The target is a GntR family transcriptional regulator from Alcaligenaceae.

Target sequence: MSETAMPAGDPARQQLADRLRDAITEGVYLPGDKLTERELCERFAASRPSMREAIRQLDGEGLLEVAPHRGPAVRAIDEAQFHELHEVRVALQKLAAACFAMRGTPEQMDAFALRIDEFEQALVSRDVPRIRATKHQLFEAFIAGARNEPLAAFIRKINARLGFLWASSMNHPNRPAESVDEFHRLLGAIRERDPEAAQAAIVLQNQRARAVGLHALELFQKRRASP

Starting minibinder sequence: MTLRELAEEILKNKGFTPETVEEIVRIAEEELRKSAGDEEKRKETLEEVLEVLEYLIEKAEKSKNPKDQEFALSLYAIYVYFFVRYA

The predicted pose of the binder on its target:
């Protein structure tokens, strides 16, 4: 069976698995949420065979779990797993920042800067879909600048495992300038080709992210994410 | 009781406690549920919920009481929950 012939960059050509992974990463589906193939097919405008393949792929990546008598569910994490995953994420992000400072092209630095500006505009607008999209694009530009494909893959996996818990620090509702300042500090270190300063910027950025993520985990455990 | 009324009561009398944080979530979800049949009203209700949460976060962060400052993290988690789940 041949692959799709749709043009590159067309939204219809985006792999279904990538779209579902993004939804998990952005918190549309929370850890422990139970899903149905019918709902997923409707939301993503996808056929059942295509959705089954996407689900199988994400199960293999550890993002979903599938049981014989139940539909797919977003794999839950507990507090111990949160701390372990966060630890790995910070280490990987520090390496990415150092790589970006050492290897990034001026064009990649400019692309990252553009995404920071777009994210700031989205925060000011309070347009949630736009904030989520610009946040995703901002992180993709960051990991692209690191010029390390295995690292990019691991970061995407960790971010998806943490999901919404990873996302919380980036959407500071009353401190959009602080969120943006943190990214400009990182960009400045990268432009100066200073990997130690870039790593330090990552550490400072993630101190609050850990605390907010832990509170978010506690909230979801109390409320059960499933309707 | 509306979420704005609870916010005023928190600032005047109750303070930031685990009970008031849980009440914020309960009231906000109830208000969003009431608007479920009307997309324009739902969007307006969500905007109001987020505005009240932003106000409470600001007050908690600027409070001289260290416990209030600590509760700002819980309010952030609530804000992001509504931001992502209901928008």
């Amino acid at each position: 069976m041949s692959e799709t012939a749709m043009p590159a960059g067309d939204p219809a050509r985006q792999q279904l698995a990538d779209r579902l992974r993004d939804a998990i990463t952005e918190g549309v589906y929370l850890p422990g949420d139970k899903l149905t193939e019918r709902e997923l097919c409707e939301r993503f405008a996808a056929s059942r065979p295509s959705m089954r393949e996407a689900i199988r792929q994400l199960d293999g990546e550890g993002l979903l779990e599938v049981a014989p008598h139940r539909g797919p569910a977003v794999r839950a994490i507990d507090e111990a797993q949160f701390h372990e995953l966060h630890e790995v994420r910070v280490a990987l992000q520090k390496l990415a920042a150092a790589c970006f400072a050492m290897r990034g092209t001026p064009e990649q630095m400019d692309a990252f800067a553009l995404r920071i500006d777009e994210f700031e505009q989205a925060l000011v607008s309070r347009d949630v879909p736009r904030i989520r999209a610009t946040k995703h694009q901002l992180f993709e530009a960051f990991i692209a600048g690191a010029r390390n494909e295995p690292l990019a893959a691991f970061i995407r996996k960790i971010n998806a495992r943490l999901g919404f818990l990873w996302a919380s620090s980036m959407n500071h509702p009353n401190r959009p300038a602080e969120s943006v300042d943190e990214f400009h500090r990182l960009l400045g270190a990268i432009r100066e080709r200073d990997p130690e300063a870039a790593q330090a910027a990552i550490v400072l950025q993630n101190q609050r992210a850990r605390a907010v993520g832990l509170h978010a985990l506690e909230l979801f455990q109390k409320r059960r994410a499933s309707p | 009781m509306t979420l704005r009324e609870l916010a005023e009561e928190i600032l005047k009398n109750k303070g930031f406690t685990p009970e008031t944080v849980e009440e914020i979530v309960r009231i906000a979800e109830e208000e969003l549920r009431k608007s479920a049949g009307d997309e324009e009203k739902r969007k307006e209700t969500l905007e109001e919920v987020l505005e009240v949460l932003e106000y409470l976060i600001e007050k908690a962060e600027k409070s001289k009481n260290p416990k209030d400052q600590e509760f700002a993290l819980s309010l952030y988690a609530i804000y992001v929950y509504f931001f992502v789940r209901y928008a």

All structures and binding outcomes described here are computed, and none is measured.

The first mutant changes F to W at position 83 in helix 4 of the binder, where F83 rests against target V128 and I131. Its predicted binding is on par with that of the parent sequence, which is retained. W83 touches the same two residues, while binder R85 loses its packing against target L30. This hydrophobic patch seems to accept a larger aromatic ring without rewarding it.

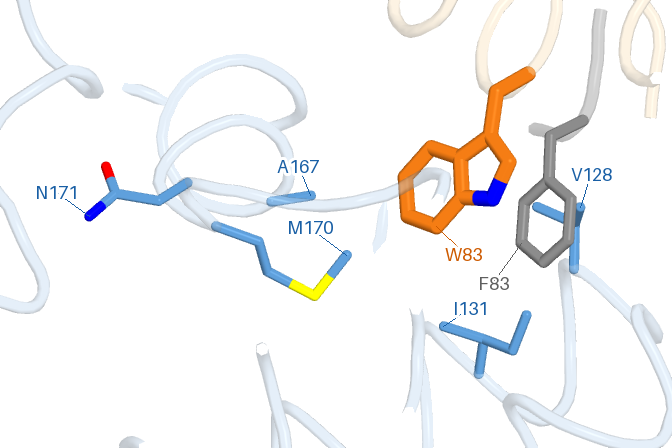
F to W at position 83, with the old side chain in gray, the new one in orange and target residues, including V128 and I131, in blue. These views use one predicted model apiece and draw its polar contacts as dashes; the description keeps to bonds found in a majority of the models.

Binder Y81, also in helix 4, lies against target L219 and F220. Versus the parent sequence, Y to M at position 81 is predicted to bind worse, and it is not kept. The mutant cannot be placed reliably on the target, so its contacts are unknown. A flexible methionine may cover these hydrophobic residues less well than a broad ring does.

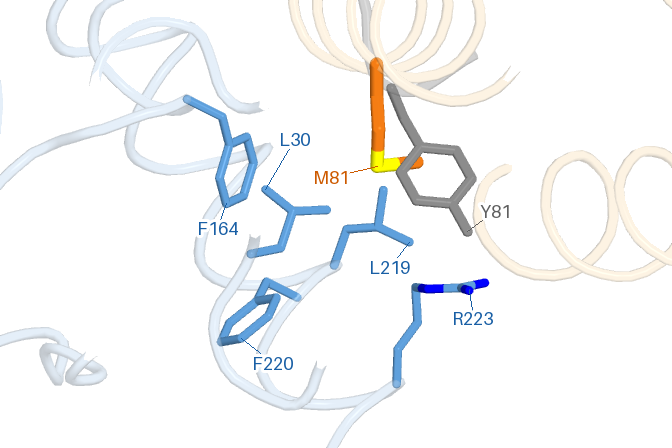
Y to M at position 81, with target L219, F220 and R223.

The next substitution is R to M at position 85, where the helix 4 arginine touches target L30 and forms a salt bridge with target D33. Predicted affinity is maintained, and the parent sequence stands. The placement of M85 is uncertain, but methionine cannot form a salt bridge, so that charge pair appears dispensable.

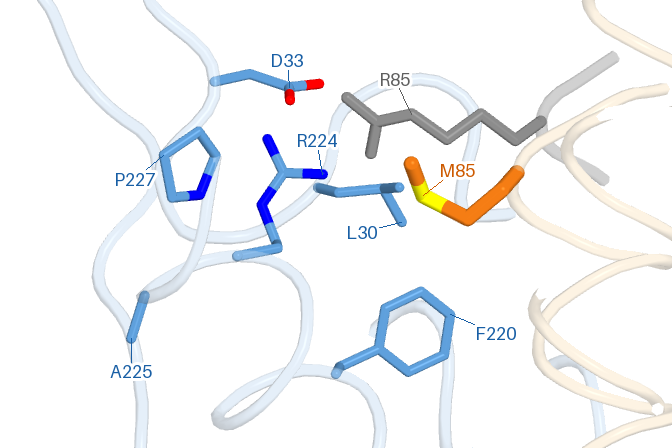
R to M at position 85, with target L30, D33 and F220.

Binder A77 in helix 4 sits against target H215 and A216. With A to Q at position 77, the mutant is a worse predicted binder than the parent sequence and is set aside. No dependable bound arrangement emerges. Glutamine probably needs more room than is available where the binder and target helices meet.

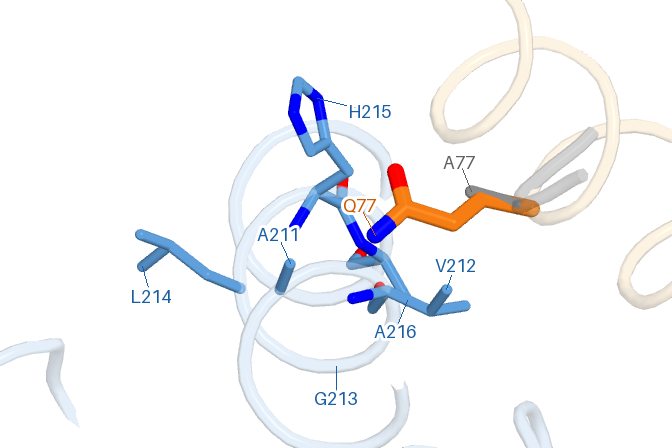
A to Q at position 77, laid onto the pose of the parent sequence, with target V212, H215 and A216.

A double mutant in helix 3 combines L to F at position 50 with E to D at position 54. L50 has no steady target contact, whereas E54 forms a salt bridge with target R126, touches P173 and N174, and makes a backbone hydrogen bond with N174. Relative to the parent sequence, the pair makes a better predicted binder, and both substitutions are carried forward. F50 only grazes target R126, and D54 keeps the salt bridge but gives up the other contacts. Elsewhere, binder E22 gains a salt bridge with target R223, and binder V84 meets target F220. A small shift in how the binder sits could explain the gain, but neither substitution can be credited alone.

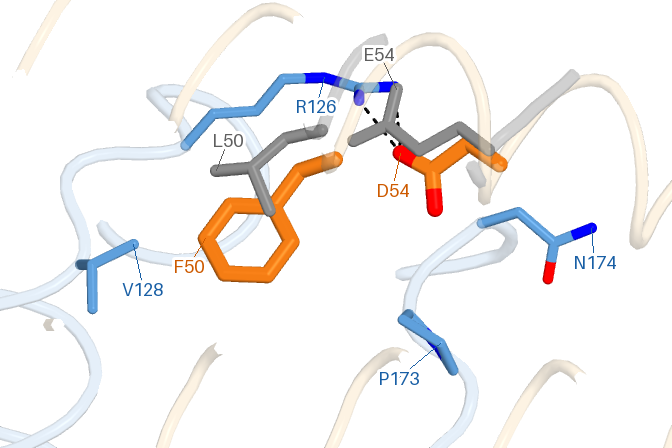
L to F at position 50 and E to D at position 54, with target R126, P173 and N174.

In helix 2, binder E22 and E29 each form a salt bridge with target R223. Carrying E to I at position 22 and E to Q at position 29, the modelled complex appears far less stable than that of the parent sequence, and the pair is dropped. The binding geometry is unresolved. Removing both negative charges beside the arginine is a plausible cause, although the share of each is unknown.

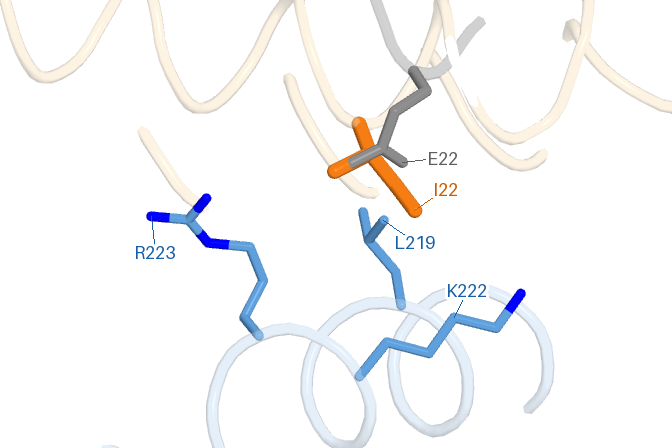
E to I at position 22, with target L219, K222 and R223.

Another mutant changes F to K at position 83, replacing the ring that contacts target V128 and I131. Its computed binding is far weaker than that of the parent sequence, so F83 stays. No contacts can be assigned to K83 with confidence. Given that tryptophan is tolerated, this patch likely needs a hydrophobic partner and offers little compensation for stripping water from a charged amine.

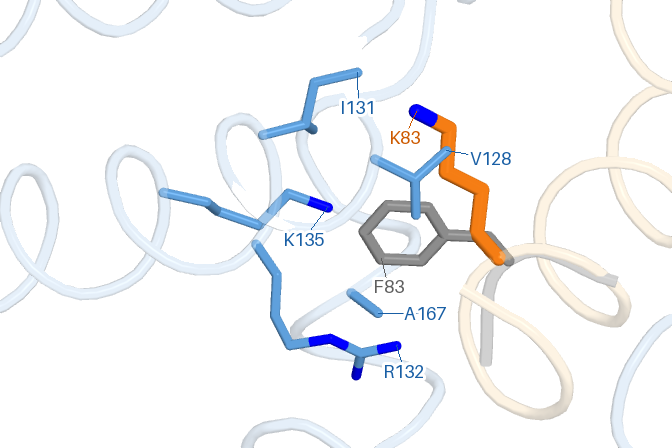
F to K at position 83, laid onto the pose of the parent sequence, with target V128, I131, R132 and K135.

Binder Y76 in helix 4 contacts target H172 and V212. Versus the parent sequence, Y to F at position 76 is expected to bind worse, and it is not adopted. F76 keeps both contacts and adds target N171, so the contacts do not explain the loss. A rigid ring without its hydroxyl may be less suited to the partly polar target loop.

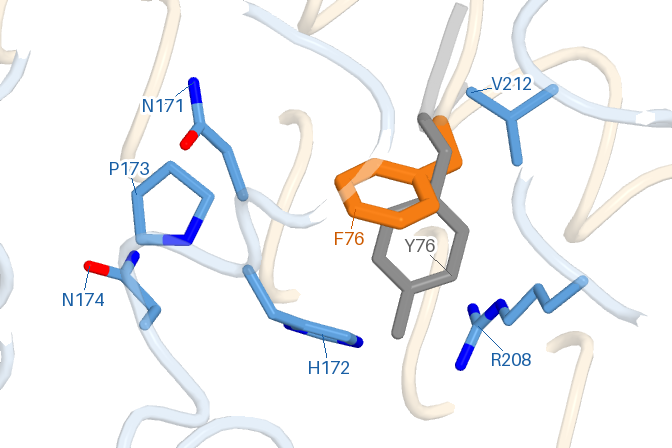
Y to F at position 76, with target N171, H172 and V212.

The substitution E to K at position 22 reverses the charge of a helix 2 residue paired with target R223. Predicted affinity worsens greatly, and E22 is retained. The mutant has no well-defined position on the target. Repulsion from target K222 and R223 is likely, and a need for negative charge here would also fit the double mutant containing I22.

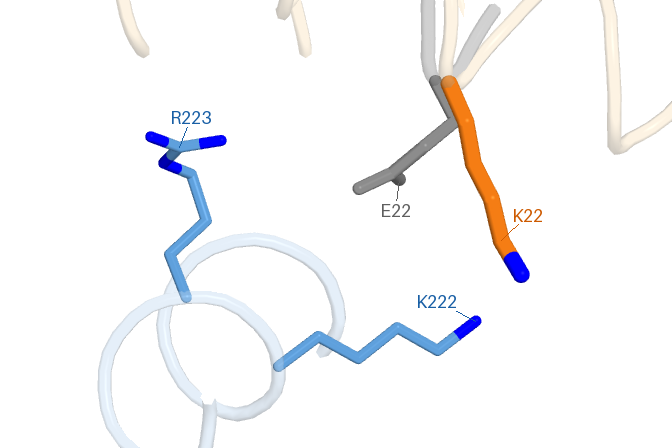
E to K at position 22, with target K222 and R223.

Binder E51 lies in helix 3 and makes no lasting contact with the target. With E to P at position 51, the mutant is a worse predicted binder than the parent sequence and is discarded. Its interface cannot be modelled with confidence. Proline lacks the backbone amide hydrogen used in helical hydrogen bonds, so it may distort the helix that presents binder D54 and E61.

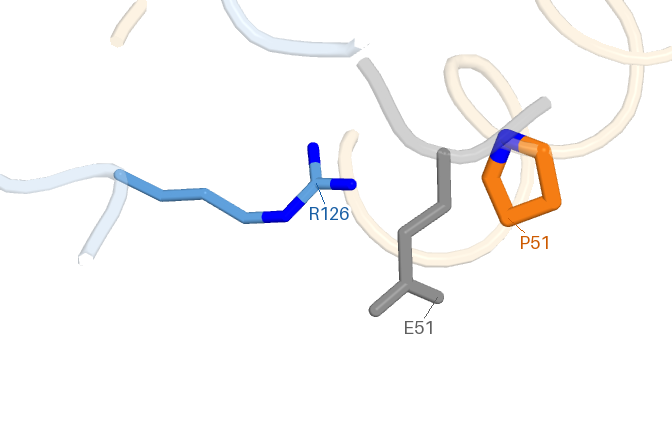
E to P at position 51, with target R126.

Further along helix 3, binder E61 forms a salt bridge with target R175. Relative to the parent sequence, E to K at position 61 makes a poorer predicted binder and is not kept. K61 finds a salt bridge with target E178 but places positive charge near R175. The new pairing apparently fails to offset the repulsion and the lost bridge.

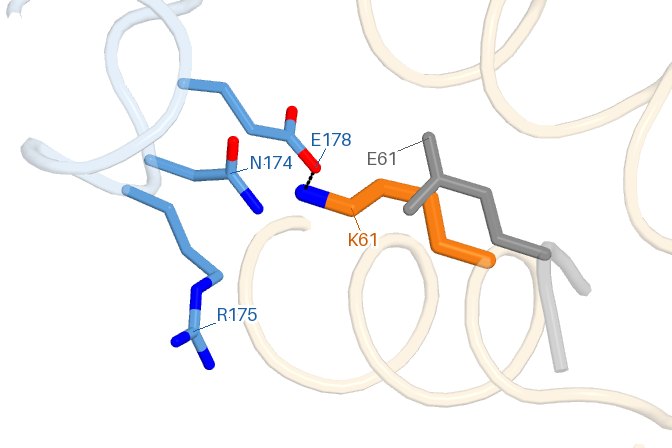
E to K at position 61, with target N174, R175 and E178.

The substitution A to G at position 77 removes the methyl group resting on target H215 and A216. Carrying it, the modelled complex appears more stable, and this mutant becomes the parent sequence. G77 lightly brushes target V212, H215, A216 and L219, while binder E29 gains packing against target R223. Glycine usually costs helix stability, but here it may let the helices settle closer together, consistent with the loss predicted for the larger glutamine.

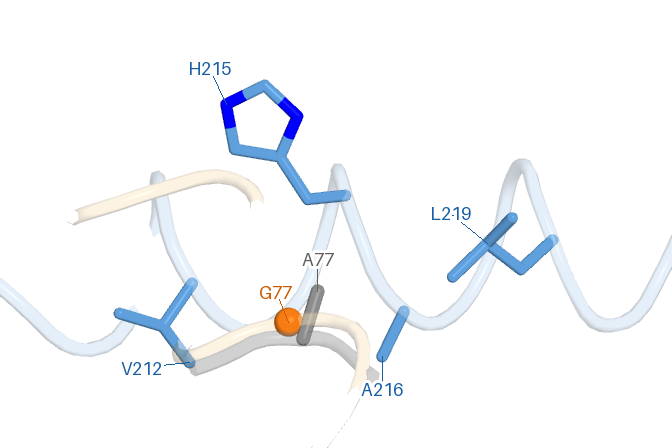
A to G at position 77, with target V212, H215, A216 and L219.

The neighbouring binder residue, I78, leans on target L219. The mutant with I to F at position 78 has weaker predicted binding than the parent sequence, so isoleucine remains. F78 still touches L219, and hydrogen bonds appear from binder S74 to target H215 and from binder Y76 to target R208. These contacts do not account for the result, a reminder that added hydrogen bonds need not improve a design.

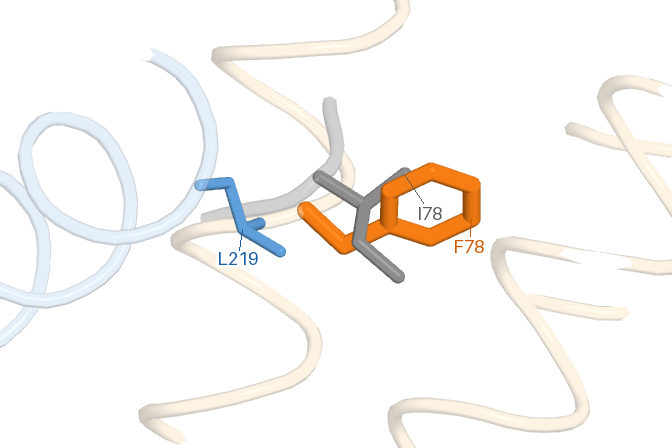
I to F at position 78, with target L219.

The next mutant carries E to R at position 61, again replacing the glutamate paired with target R175. Versus the parent sequence, it is predicted to bind far worse and is rejected. R61 brings like charge close to R175. Binder Y76 also loses its packing on target P173 and its hydrogen bond to N174, and binder F83 loses a backbone hydrogen bond to target R132. Together with the lysine result, this suggests that positive charge is unwelcome here, with arginine also unsettling more distant contacts.

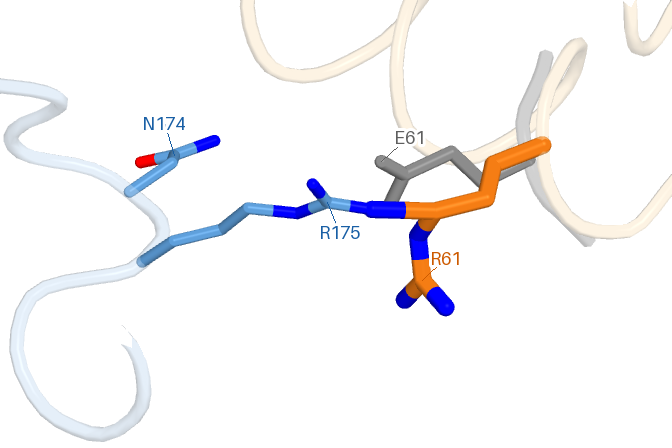
E to R at position 61, with target N174 and R175.

The substitution Y to M at position 76 replaces a tyrosine that now touches target H172, P173, R208 and V212 and hydrogen bonds to N174. Predicted affinity improves greatly, and the mutant becomes the parent sequence. M76 keeps contact with P173, R208 and V212 but lacks the H172 contact and the hydrogen bond, while binder V80 newly reaches target P173. Since phenylalanine fares worse than tyrosine in an earlier parent sequence, losing the hydroxyl is unlikely to be the explanation. A slimmer, flexible side chain may fit better between the target loop and helix.

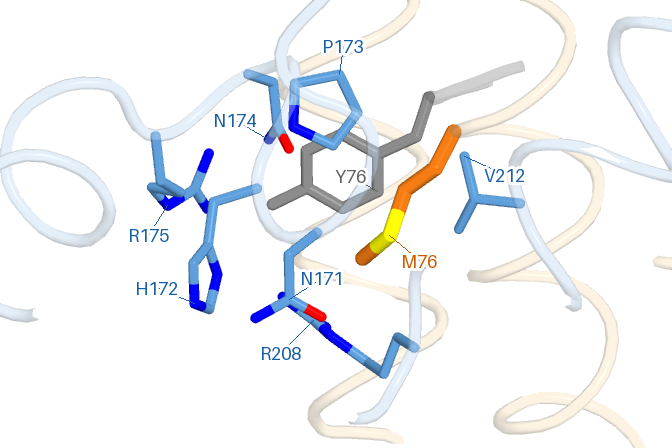
Y to M at position 76, with target H172, P173, N174, R208 and V212.

A double mutant in helix 4 combines S to M at position 74 with V to A at position 84. S74 touches and hydrogen bonds to target H215, while V84 nestles against target L30, F164 and F220 and makes a backbone hydrogen bond with R132. The mutant is a far worse predicted binder than the parent sequence, and neither substitution is kept. M74 touches H215 without the hydrogen bond, A84 retains only F164, and binder M76 and V80 both lose target P173. An underfilled hydrophobic pocket and the missing hydrogen bonds may all contribute, but the two substitutions cannot be separated.

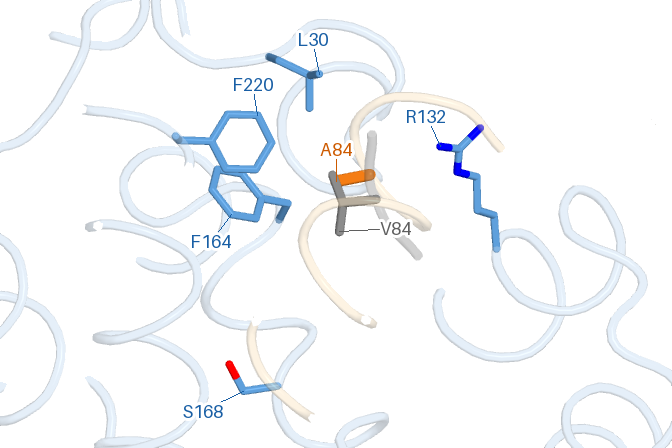
V to A at position 84, with target L30, R132, F164 and F220.

Binder Y79 in helix 4 lies over target P173 and N174. Carrying Y to S at position 79, the modelled complex appears far less stable than that of the parent sequence, so Y79 stays. S79 instead touches and hydrogen bonds to target H172, and binder F83 picks up target P173. Meanwhile, binder D54 loses its hydrogen bond to target N174, I57 its packing on N174, and M76 its packing on P173. The ring probably holds this loop in register with both binder helices, which a small serine cannot do.

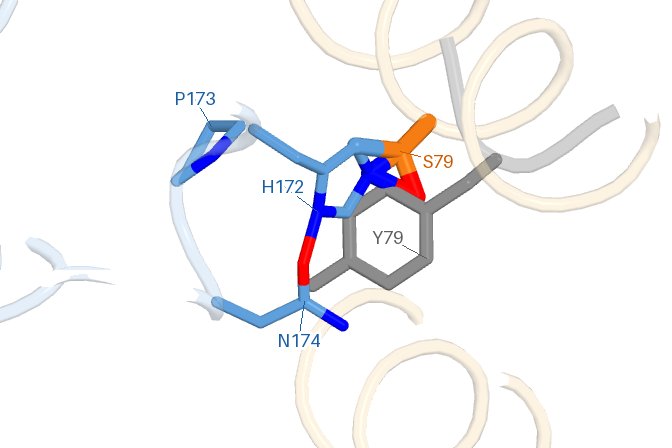
Y to S at position 79, with target H172, P173 and N174.

Binder V49 in helix 3 has no consistent target contact. The mutant with V to I at position 49 has predicted binding on par with that of the parent sequence, which is left unchanged. I49 likewise makes no steady contact, so this conservative change probably has little bearing on the interface.

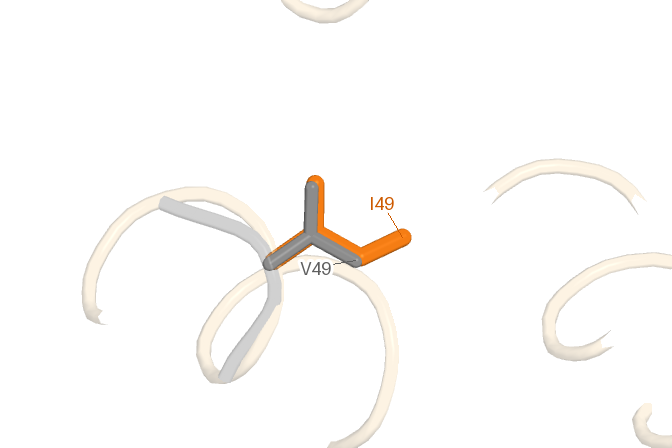
V to I at position 49, with no target residue close enough to be drawn.

The best design carries L to F at position 50, E to D at position 54, Y to M at position 76 and A to G at position 77. It is predicted to bind far better than the starting sequence, and its interface is modelled with confidence.

Final binder sequence: MTLRELAEEILKNKGFTPETVEEIVRIAEEELRKSAGDEEKRKETLEEVFEVLDYLIEKAEKSKNPKDQEFALSLMGIYVYFFVRYA

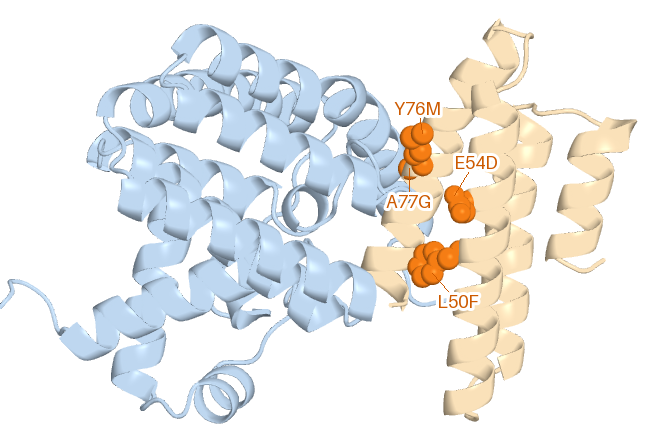
The whole final complex, with the target in pale blue, the binder in pale orange and side chains that differ from the start as orange spheres.

Against this target, the predictions favor a largely hydrophobic face on binder helix 4, with side-chain size matched to each site. They favor flexible methionine at position 76 against target P173, R208 and V212, and glycine at position 77 where the helices meet. Aromatic rings suit position 79 on target P173 and N174, position 81 on target L219 and F220, and position 83 on target V128. Isoleucine is preferred to phenylalanine at position 78. Binder S74, at target H215, and V84, among target L30, F164 and F220, appear worth preserving, although they are tested only together.

Around that face, the predictions favor acidic binder residues near the target's arginines. These include positions 22 and 29 near target R223, and position 61, which pairs with target R175 in earlier designs and R208 in the final one. Binder D54, which finally hydrogen bonds to target N174, is supported only in combination with F50. The changes to avoid are positive charge at binder positions 22, 61 and 83, bulk at position 77, loss of the rings at positions 79 and 81, and proline within helix 3.